A nanobody against a bacterial NUDIX hydrolase

The starting design was a nanobody of 116 residues, sitting with all three of its CDR loops against a surface of a bacterial NUDIX hydrolase built largely from loops. All structures and effects described here came from a computer model, and none was measured. Residues are numbered sequentially along each chain, without an antibody numbering scheme.

The target sequence was: MHAQPKLTVDAVVFDGEDRLLLIKRKSAPFKGYYALPGGFVEVGETVEQAACRELMEETGVTAKKPQLVGIYSAPGRDPRGHVVSIAFLMELTKATAKAGDDAAAAEFVTDWRSKQLAFDHNKIVSDAVALRRERRK

The starting nanobody was: QVQLVESGGGLVQPRGSLRLSCAASGFTISLALMSWYRQAPGKEREMVSTILGVDAFINYSDSVKGRFTISRDNAKNTVYLHMNSLKPEDTAVYYCNAYYGFNEPWGQGTQVTVSS

Predicted complex (target, then binder):
Amino acid sequence: MHAQPKLTVDAVVFDGEDRLLLIKRKSAPFKGYYALPGGFVEVGETVEQAACRELMEETGVTAKKPQLVGIYSAPGRDPRGHVVSIAFLMELTKATAKAGDDAAAAEFVTDWRSKQLAFDHNKIVSDAVALRRERRK
Amino acid sequence: QVQLVESGGGLVQPRGSLRLSCAASGFTISLALMSWYRQAPGKEREMVSTILGVDAFINYSDSVKGRFTISRDNAKNTVYLHMNSLKPEDTAVYYCNAYYGFNEPWGQGTQVTVSS
């Protein structure tokens, strides 16, 4: 047996107005739901590099200082298959993401606390908020 | 063979209750995004409720919030829709749907009719 879990990253980025950077999914599963920016880790990069790359590709936003939020490994968390995600809280460095090919579905959302996010992303955001409070002290 | 089989539909009076069942075979429901949809005559199919993993994700359409509850029994590989406080506008064919491994099977549907 040679099947293996796949590895993804997710990025949690807040702006200076306590808005959360989210994308809106265009395809199943969870079509039309907000989700964290993220994607598969590619061969040859670190998980931190993948988080920065996916953030830029999906949103046009840049951020730095990835801080580990956690590892989300429940086998059923992604209906596409067995996917483990490593989530990072990151500091925004360029606030102006322009609408473009990869950023067309991205926005800083004010009412993120009331949104039902795709997958287990509400859990990831909750954990990141807790970490953010610790970091600010 | 992948299969979803709905049951539990029928005729019910207003404010009554029903429990729909969706028995799955050929895959494990705890690894899938499981949904109930419904389609009333002359209308498009609409999402009713969706569940992923244990407590990872549960969602309901606004029209059924507070009245319907989705649940699952992993040992029986079965998803349920508990429908309470039924209204004539809940009359529809109810379909079970799954998303797993890029496959999206549908059940055959079960009719729910709420008398006026």

From CDR1, Leu31 lay against the target's Pro75, and Leu33 against its Phe30 and Pro79. From CDR2, Leu52 touched the target's Arg77 and Pro79, Phe57 rested on its Phe30, Tyr33 and Gln116, and Asn59 made a hydrogen bond to that same Tyr33. From CDR3, Tyr99 spread across the target's Ala28, Pro29, Pro79 and Arg80, Gly101 made a backbone-to-backbone hydrogen bond with Pro79, and Phe102 leaned on Arg80. Each trial swapped one or two nanobody residues in the best design so far, called the parent.

The first trial combined Ala56Gly in CDR2 with Phe102Tyr in CDR3, and it scored above the starting design. Alanine had only grazed the target's Asp120, and glycine grazed its Gln116 and Phe119 instead. The ring at 102 stayed on the target's Arg80, while the binder's Asn59 added packing against the target's Tyr33. Glycine permits backbone shapes that alanine resists, so CDR2 may have settled more comfortably, but the trial could not separate the two swaps. Both were carried forward.

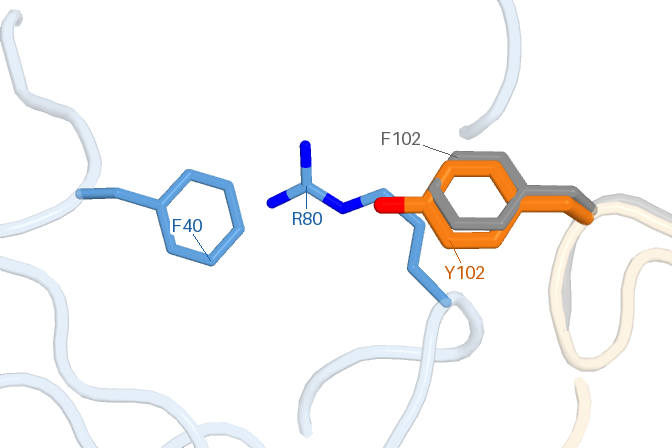
Phe102Tyr beside the target's Phe40 and Arg80, with the old side chain in gray, the new one in orange and target residues in blue. These views use one predicted model apiece and draw its polar contacts as dashes; the description keeps to bonds found in a majority of the models.

Trial 2 made the swap Ser30His in CDR1, and the modelled interaction got weaker. Serine and histidine alike only brushed the target's Gly76, so the larger side chain found no new partner. Farther away, the binder's Phe57 lost a contact it had in the parent with the target's Leu117. The local contacts did not explain the decline, and serine stayed.

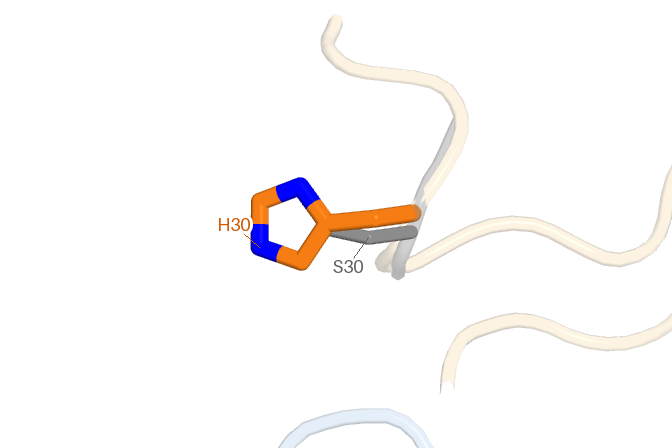
Ser30His, with no target residue near enough to be drawn.

Leu33Met and Tyr99Glu came together in trial 3 and were predicted to destabilize the complex severely. Methionine still reached the target's Phe30 and Pro79, but glutamate barely met Ala28, Pro29 and Pro79 and no longer lay against Arg80. The binder's Leu52, Phe57 and Asn59 lost contacts too. Proline rings offer a good surface to an aromatic side chain and little to a carboxylate, which made the missing tyrosine the likelier cause, though it was not isolated. Neither swap was kept.

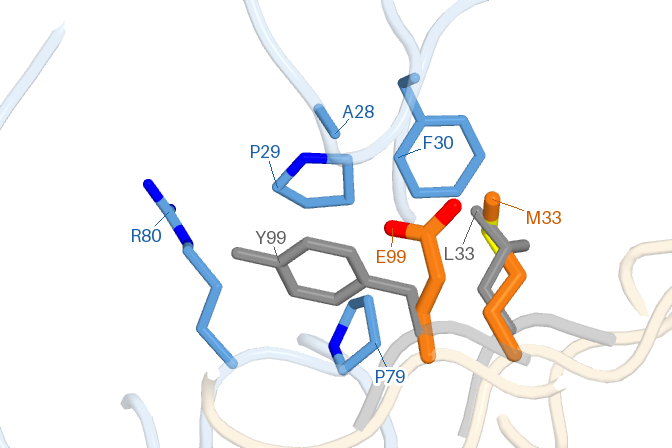
Tyr99Glu and Leu33Met among the target's Ala28, Pro29, Phe30, Pro79 and Arg80.

Trial 4 paired Asn59Leu with Gly101Gln, giving a design that was less likely to bind, by the model. Leucine lay against the target's Tyr33 and Gln116, but it had no polar group to replace asparagine's hydrogen bond to Tyr33. Glutamine at 101 preserved the backbone bond to the target's Pro79, and the binder's Leu52 let go of the target's Arg77. The lost hydrogen bond was a plausible cost, and the parent stood.

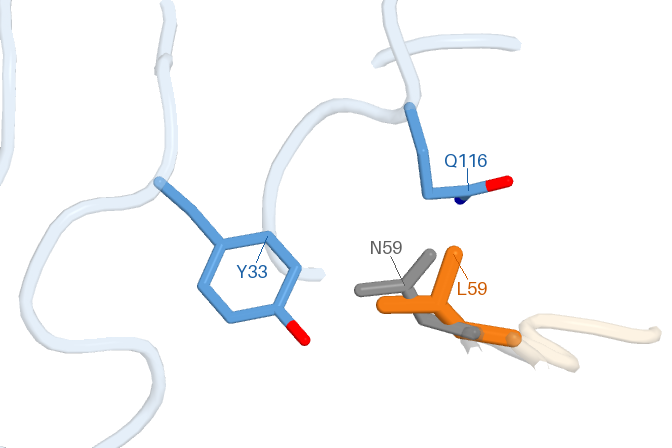
Asn59Leu next to the target's Tyr33 and Gln116.

With Tyr100Met alone, in trial 5, the design scored far below the parent. This CDR3 tyrosine had only skimmed the target's Pro79, yet without it the model could not place the nanobody with confidence. So light a contact did not account for the loss. Perhaps the ring supported the shape of CDR3, whose neighboring residues met the target directly. Tyrosine was retained.

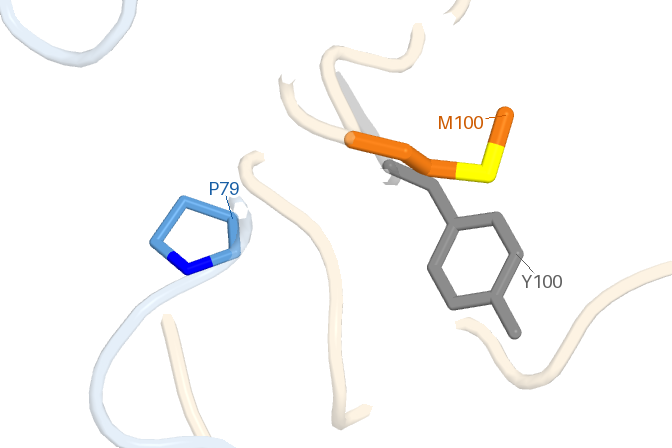
Tyr100Met laid onto the parent's pose, near the target's Pro79.

Trial 6 introduced Ala32Leu and Phe57Ala, and the modelled interaction became much weaker. No reliable binding position emerged. In the parent, the binder's Phe57 had covered the target's Phe30, Tyr33, Gln116 and Leu117, a surface that a methyl group could hardly span. Ala32 in CDR1 had been just within reach of the target's Pro79, and leucine might have crowded that spot. Either swap could have done the damage, and both were dropped.

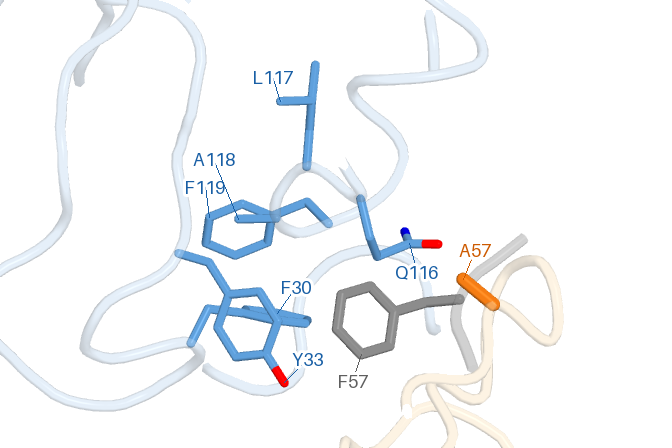
Phe57Ala laid onto the parent's pose, with the target's Phe30, Tyr33 and Gln116 through Phe119.

Trial 7 made two swaps in CDR2, Asp55Glu and Asn59Ser, which together were predicted to stabilize the complex. Aspartate had made no lasting contact. Glutamate, one carbon longer, lay against the target's Ala74 and formed a salt bridge with Lys123 on a helix, although it also came close to the like charge of Asp120. Serine kept the hydrogen bond and packing with the target's Tyr33 and touched Gln116 as well.

The rest of the loop rearranged its contacts. The binder's Val54 moved from the target's Gly76 to Pro75, gaining a backbone hydrogen bond there, and Phe57 left the target's Phe30 and Tyr33 to lie against Asp120 and Lys123. The gain may have come from this whole new seating, and neither swap could be credited alone. This design became the parent.

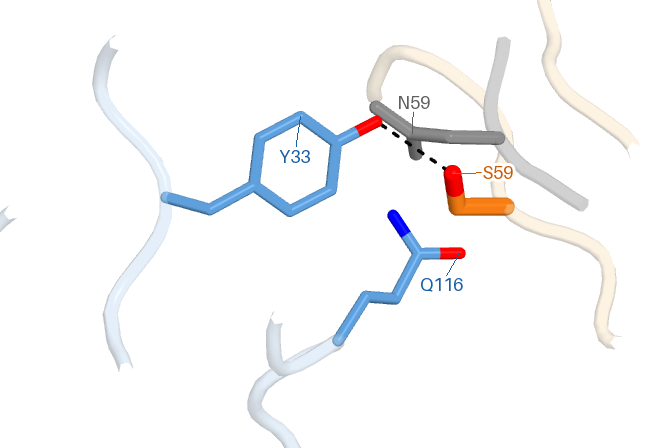
Asn59Ser beside the target's Tyr33 and Gln116.

Leu33Val with Tyr99Lys, in trial 8, left the nanobody far less likely to bind, by the model. Its placement on the target became uncertain. Valine has a shorter reach than the leucine that had met the target's Phe30 and Pro79, and lysine replaced a broad ring with a flexible positive chain near the target's Arg80. Both charges had now fared badly at 99, though each time alongside a swap at binder position 33. The parent was unchanged.

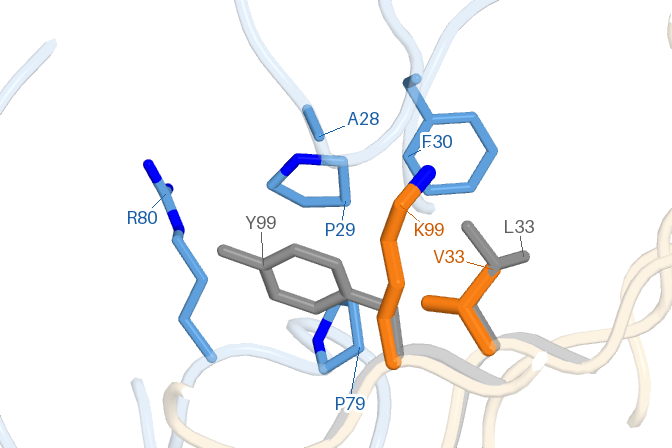
Tyr99Lys and Leu33Val laid onto the parent's pose, among the target's Ala28, Pro29, Phe30, Pro79 and Arg80.

Trial 9 joined Phe57Ala to Tyr102Phe and scored well below the parent, by a wide margin. Where the ring at 57 had rested on the target's Asp120 and Lys123, alanine merely grazed Phe119. The binder's Val54 lost both its hydrogen bond and its packing with the target's Pro75, and Phe102 only brushed Arg80. The ring at 57 may have been bracing CDR2 in its new position. Neither swap went forward.

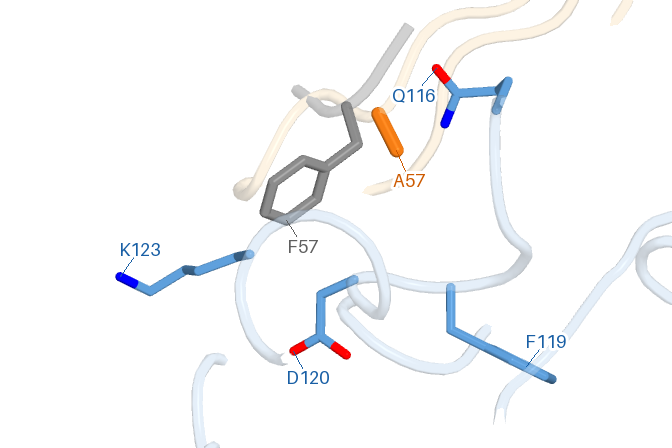
Phe57Ala with the target's Gln116, Phe119, Asp120 and Lys123.

Ser59Asn and Tyr99Phe made up trial 10, and the pair was predicted to destabilize the complex. Phenylalanine touched the same target residues as tyrosine had, so a ring was enough for that packing. Asparagine touched the target's Gln116 but did not recover its earlier bond to Tyr33, and the binder's Leu52 lost the target's Arg77. The rearranged CDR2 may have suited the shorter serine, although a role for the hydroxyl at 99 could not be excluded. Both swaps were set aside.

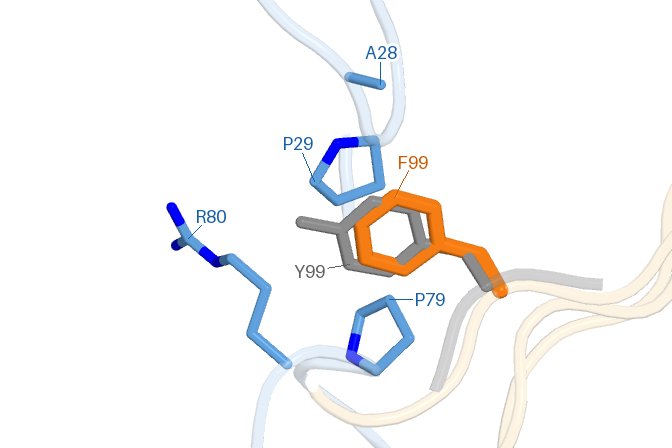
Tyr99Phe against the target's Ala28, Pro29, Pro79 and Arg80.

In trial 11, Leu33Phe and Tyr102Leu made the modelled interaction far weaker. The model found no convincing way to seat this variant. Phenylalanine may have been too bulky for leucine's place against the target's Phe30 and Pro79, while leucine at 102 lacked the flat face that an aromatic ring can present to the target's Arg80. The parent was kept.

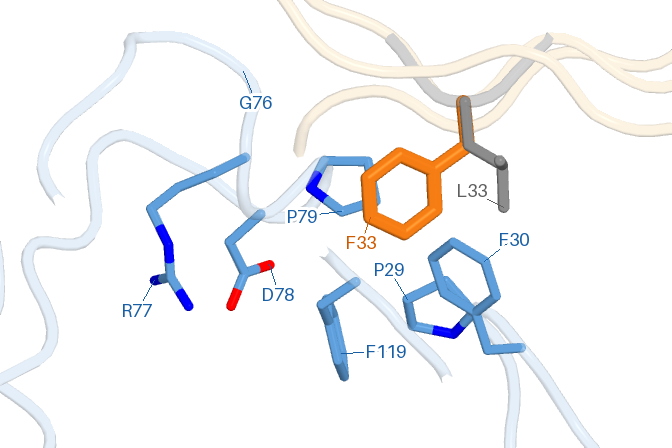
Leu33Phe laid onto the parent's pose, with the target's Pro29, Phe30, Gly76 through Pro79, and Phe119.

Trial 12 put isoleucine at the same two positions, as Leu33Ile and Tyr102Ile, and it too scored far below the parent. Again there was no dependable pose. Isoleucine matches leucine in size but branches closer to the backbone, so shape could have mattered beside the target's Phe30 and Pro79. Yet this trial and the previous one both removed the ring at 102, which could equally explain the two results. Both isoleucines were discarded.

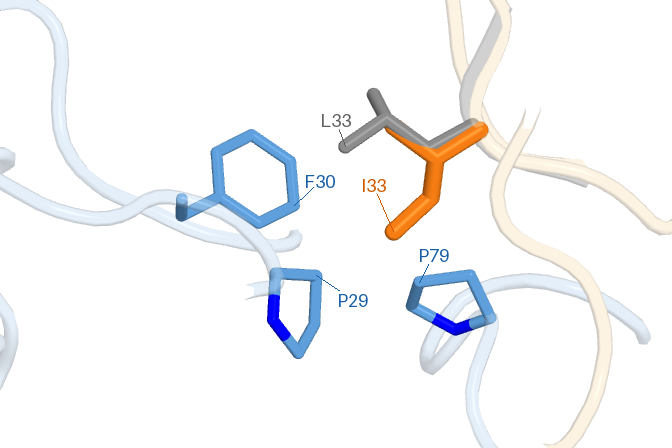
Leu33Ile laid onto the parent's pose, near the target's Pro29, Phe30 and Pro79.

Val54Ile, the single swap of trial 13, left the modelled interaction about as strong as before. Isoleucine still lay against the target's Pro75, although the backbone hydrogen bond was no longer seen. Either branched hydrophobic residue seemed acceptable at this CDR2 position, and valine stayed.

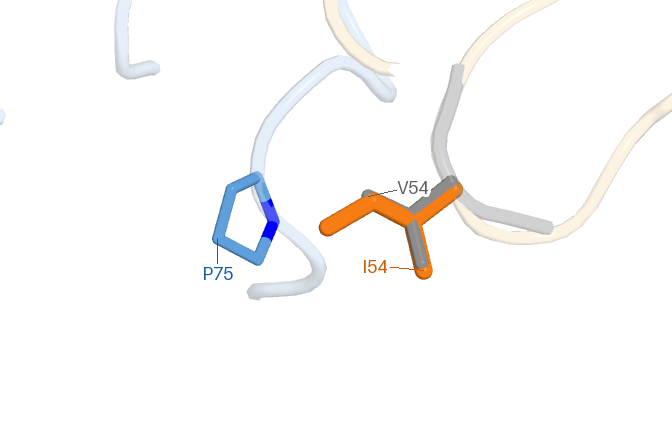
Val54Ile next to the target's Pro75.

Trial 14 made Tyr102Phe by itself and scored about level with the parent, which was retained. Phenylalanine had no steady contact with the target's Arg80, so neither that packing nor the hydroxyl appeared essential. This pointed to Phe57Ala as the main cause of the loss in trial 9. It also hinted that Ala56Gly had mattered in the first trial, although the parent had changed since then.

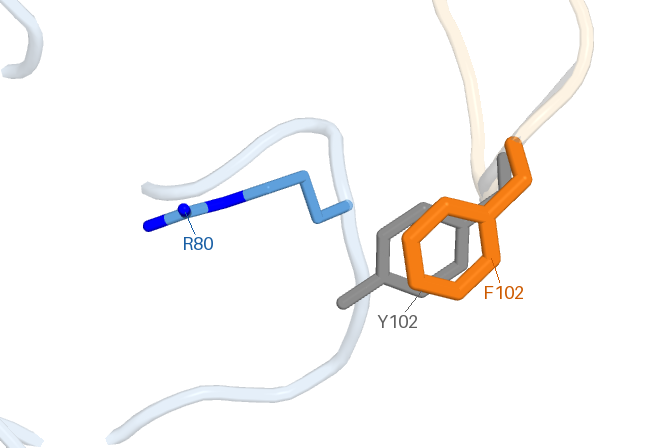
Tyr102Phe beside the target's Arg80.

After Phe57Tyr, in trial 15, the nanobody was about as likely to bind as the parent, by the model. Tyrosine kept the ring against the target's Asp120 and Lys123, while the binder's Glu55 lost its salt bridge to Lys123. Position 57 thus accepted either ring, and the salt bridge seemed dispensable, unless the new hydroxyl made up for it. Phenylalanine remained.

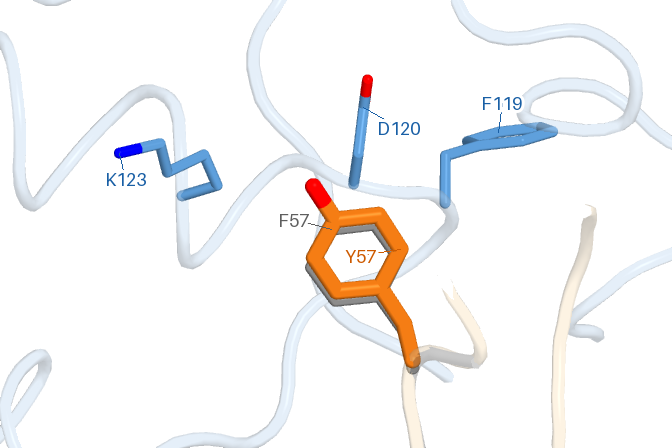
Phe57Tyr with the target's Phe119, Asp120 and Lys123.

Trial 16 combined Ser59Gly with Gly101Asp, and the modelled interaction weakened. Glycine gave up the hydrogen bond to the target's Tyr33 and scarcely touched it or Gln116. Aspartate preserved the backbone bond to the target's Pro79. Meanwhile CDR2 slipped toward its earlier contacts, with Val54 returning from the target's Pro75 to Gly76, Phe57 regaining the target's Phe30, and Leu52 losing the target's Phe119. This suggested that serine helped hold the loop, though the new charge at 101 might also have contributed. Neither swap was adopted.

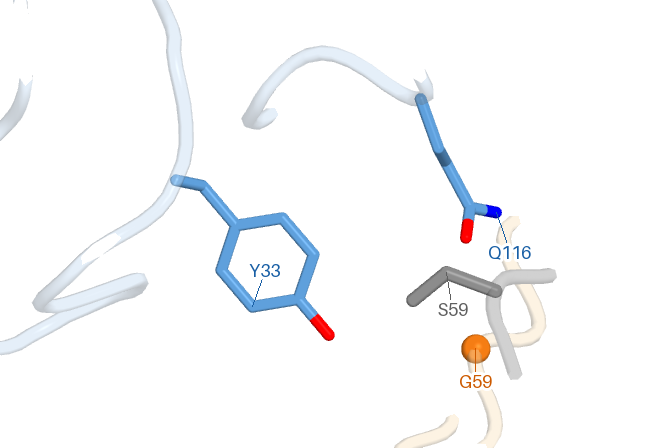
Ser59Gly near the target's Tyr33 and Gln116.

Gly101Gln on its own, in trial 17, was predicted to stabilize the complex. The backbone hydrogen bond to the target's Pro79 persisted, and the side chain made no clear new contact to explain the gain. Glutamine is less flexible in its backbone than glycine and might have steadied CDR3. The result also made Asn59Leu the likelier source of the loss in trial 4, albeit in a different parent. The glutamine was kept.

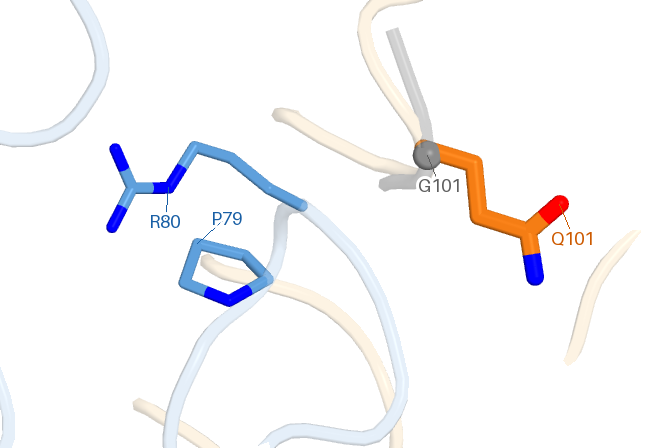
Gly101Gln beside the target's Pro79 and Arg80.

That design was the best overall, carrying Asp55Glu, Ala56Gly, Asn59Ser, Gly101Gln and Phe102Tyr. It scored far above the start, and its interface was predicted with confidence. Its framework residue Tyr60 made a backbone hydrogen bond to the target's Gln116, while its Ser59 lay against the target's Tyr33 and Gln116 without showing the earlier hydrogen bond.

Its sequence was: QVQLVESGGGLVQPRGSLRLSCAASGFTISLALMSWYRQAPGKEREMVSTILGVEGFISYSDSVKGRFTISRDNAKNTVYLHMNSLKPEDTAVYYCNAYYQYNEPWGQGTQVTVSS

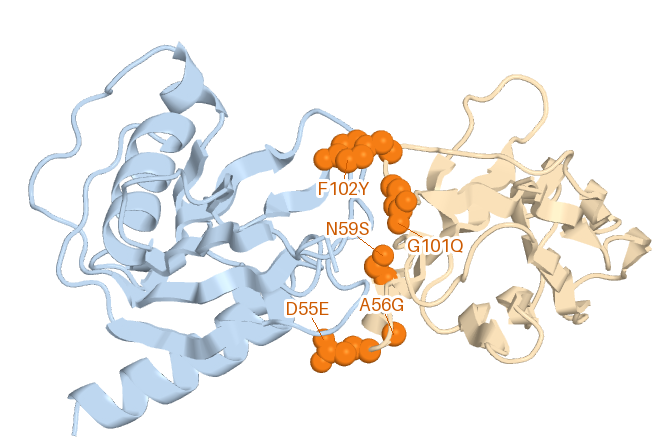
The whole final complex, with the target in pale blue, the binder in pale orange and the side chains that differ from the start as orange spheres.

The predictions favored a binder that covered this target's proline-rich loops with hydrophobic and aromatic side chains. Around the target's Pro79, that meant leucines at binder positions 33 and 52, tyrosine at 99 reaching across to Pro29 and Arg80, and a backbone hydrogen bond from 101, where glutamine did better than glycine. The target's Pro75 was met by the binder's Leu31 and by valine or isoleucine at 54. Toward the target's Asp120 and Lys123, the model favored an aromatic ring at binder position 57, with glutamate at 55 and glycine at 56 in the best design. Beside the target's Tyr33 and Gln116, it favored a small polar serine at 59.

The predictions argued most directly against trimming the binder's ring at 57, replacing Tyr100 with methionine, or putting histidine at binder position 30. With less certainty, because the swaps came in pairs, they also argued against a charge at 99, an aliphatic residue at 102, leucine or glycine at 59, more bulk at 32, and any of the replacements tried for the binder's Leu33.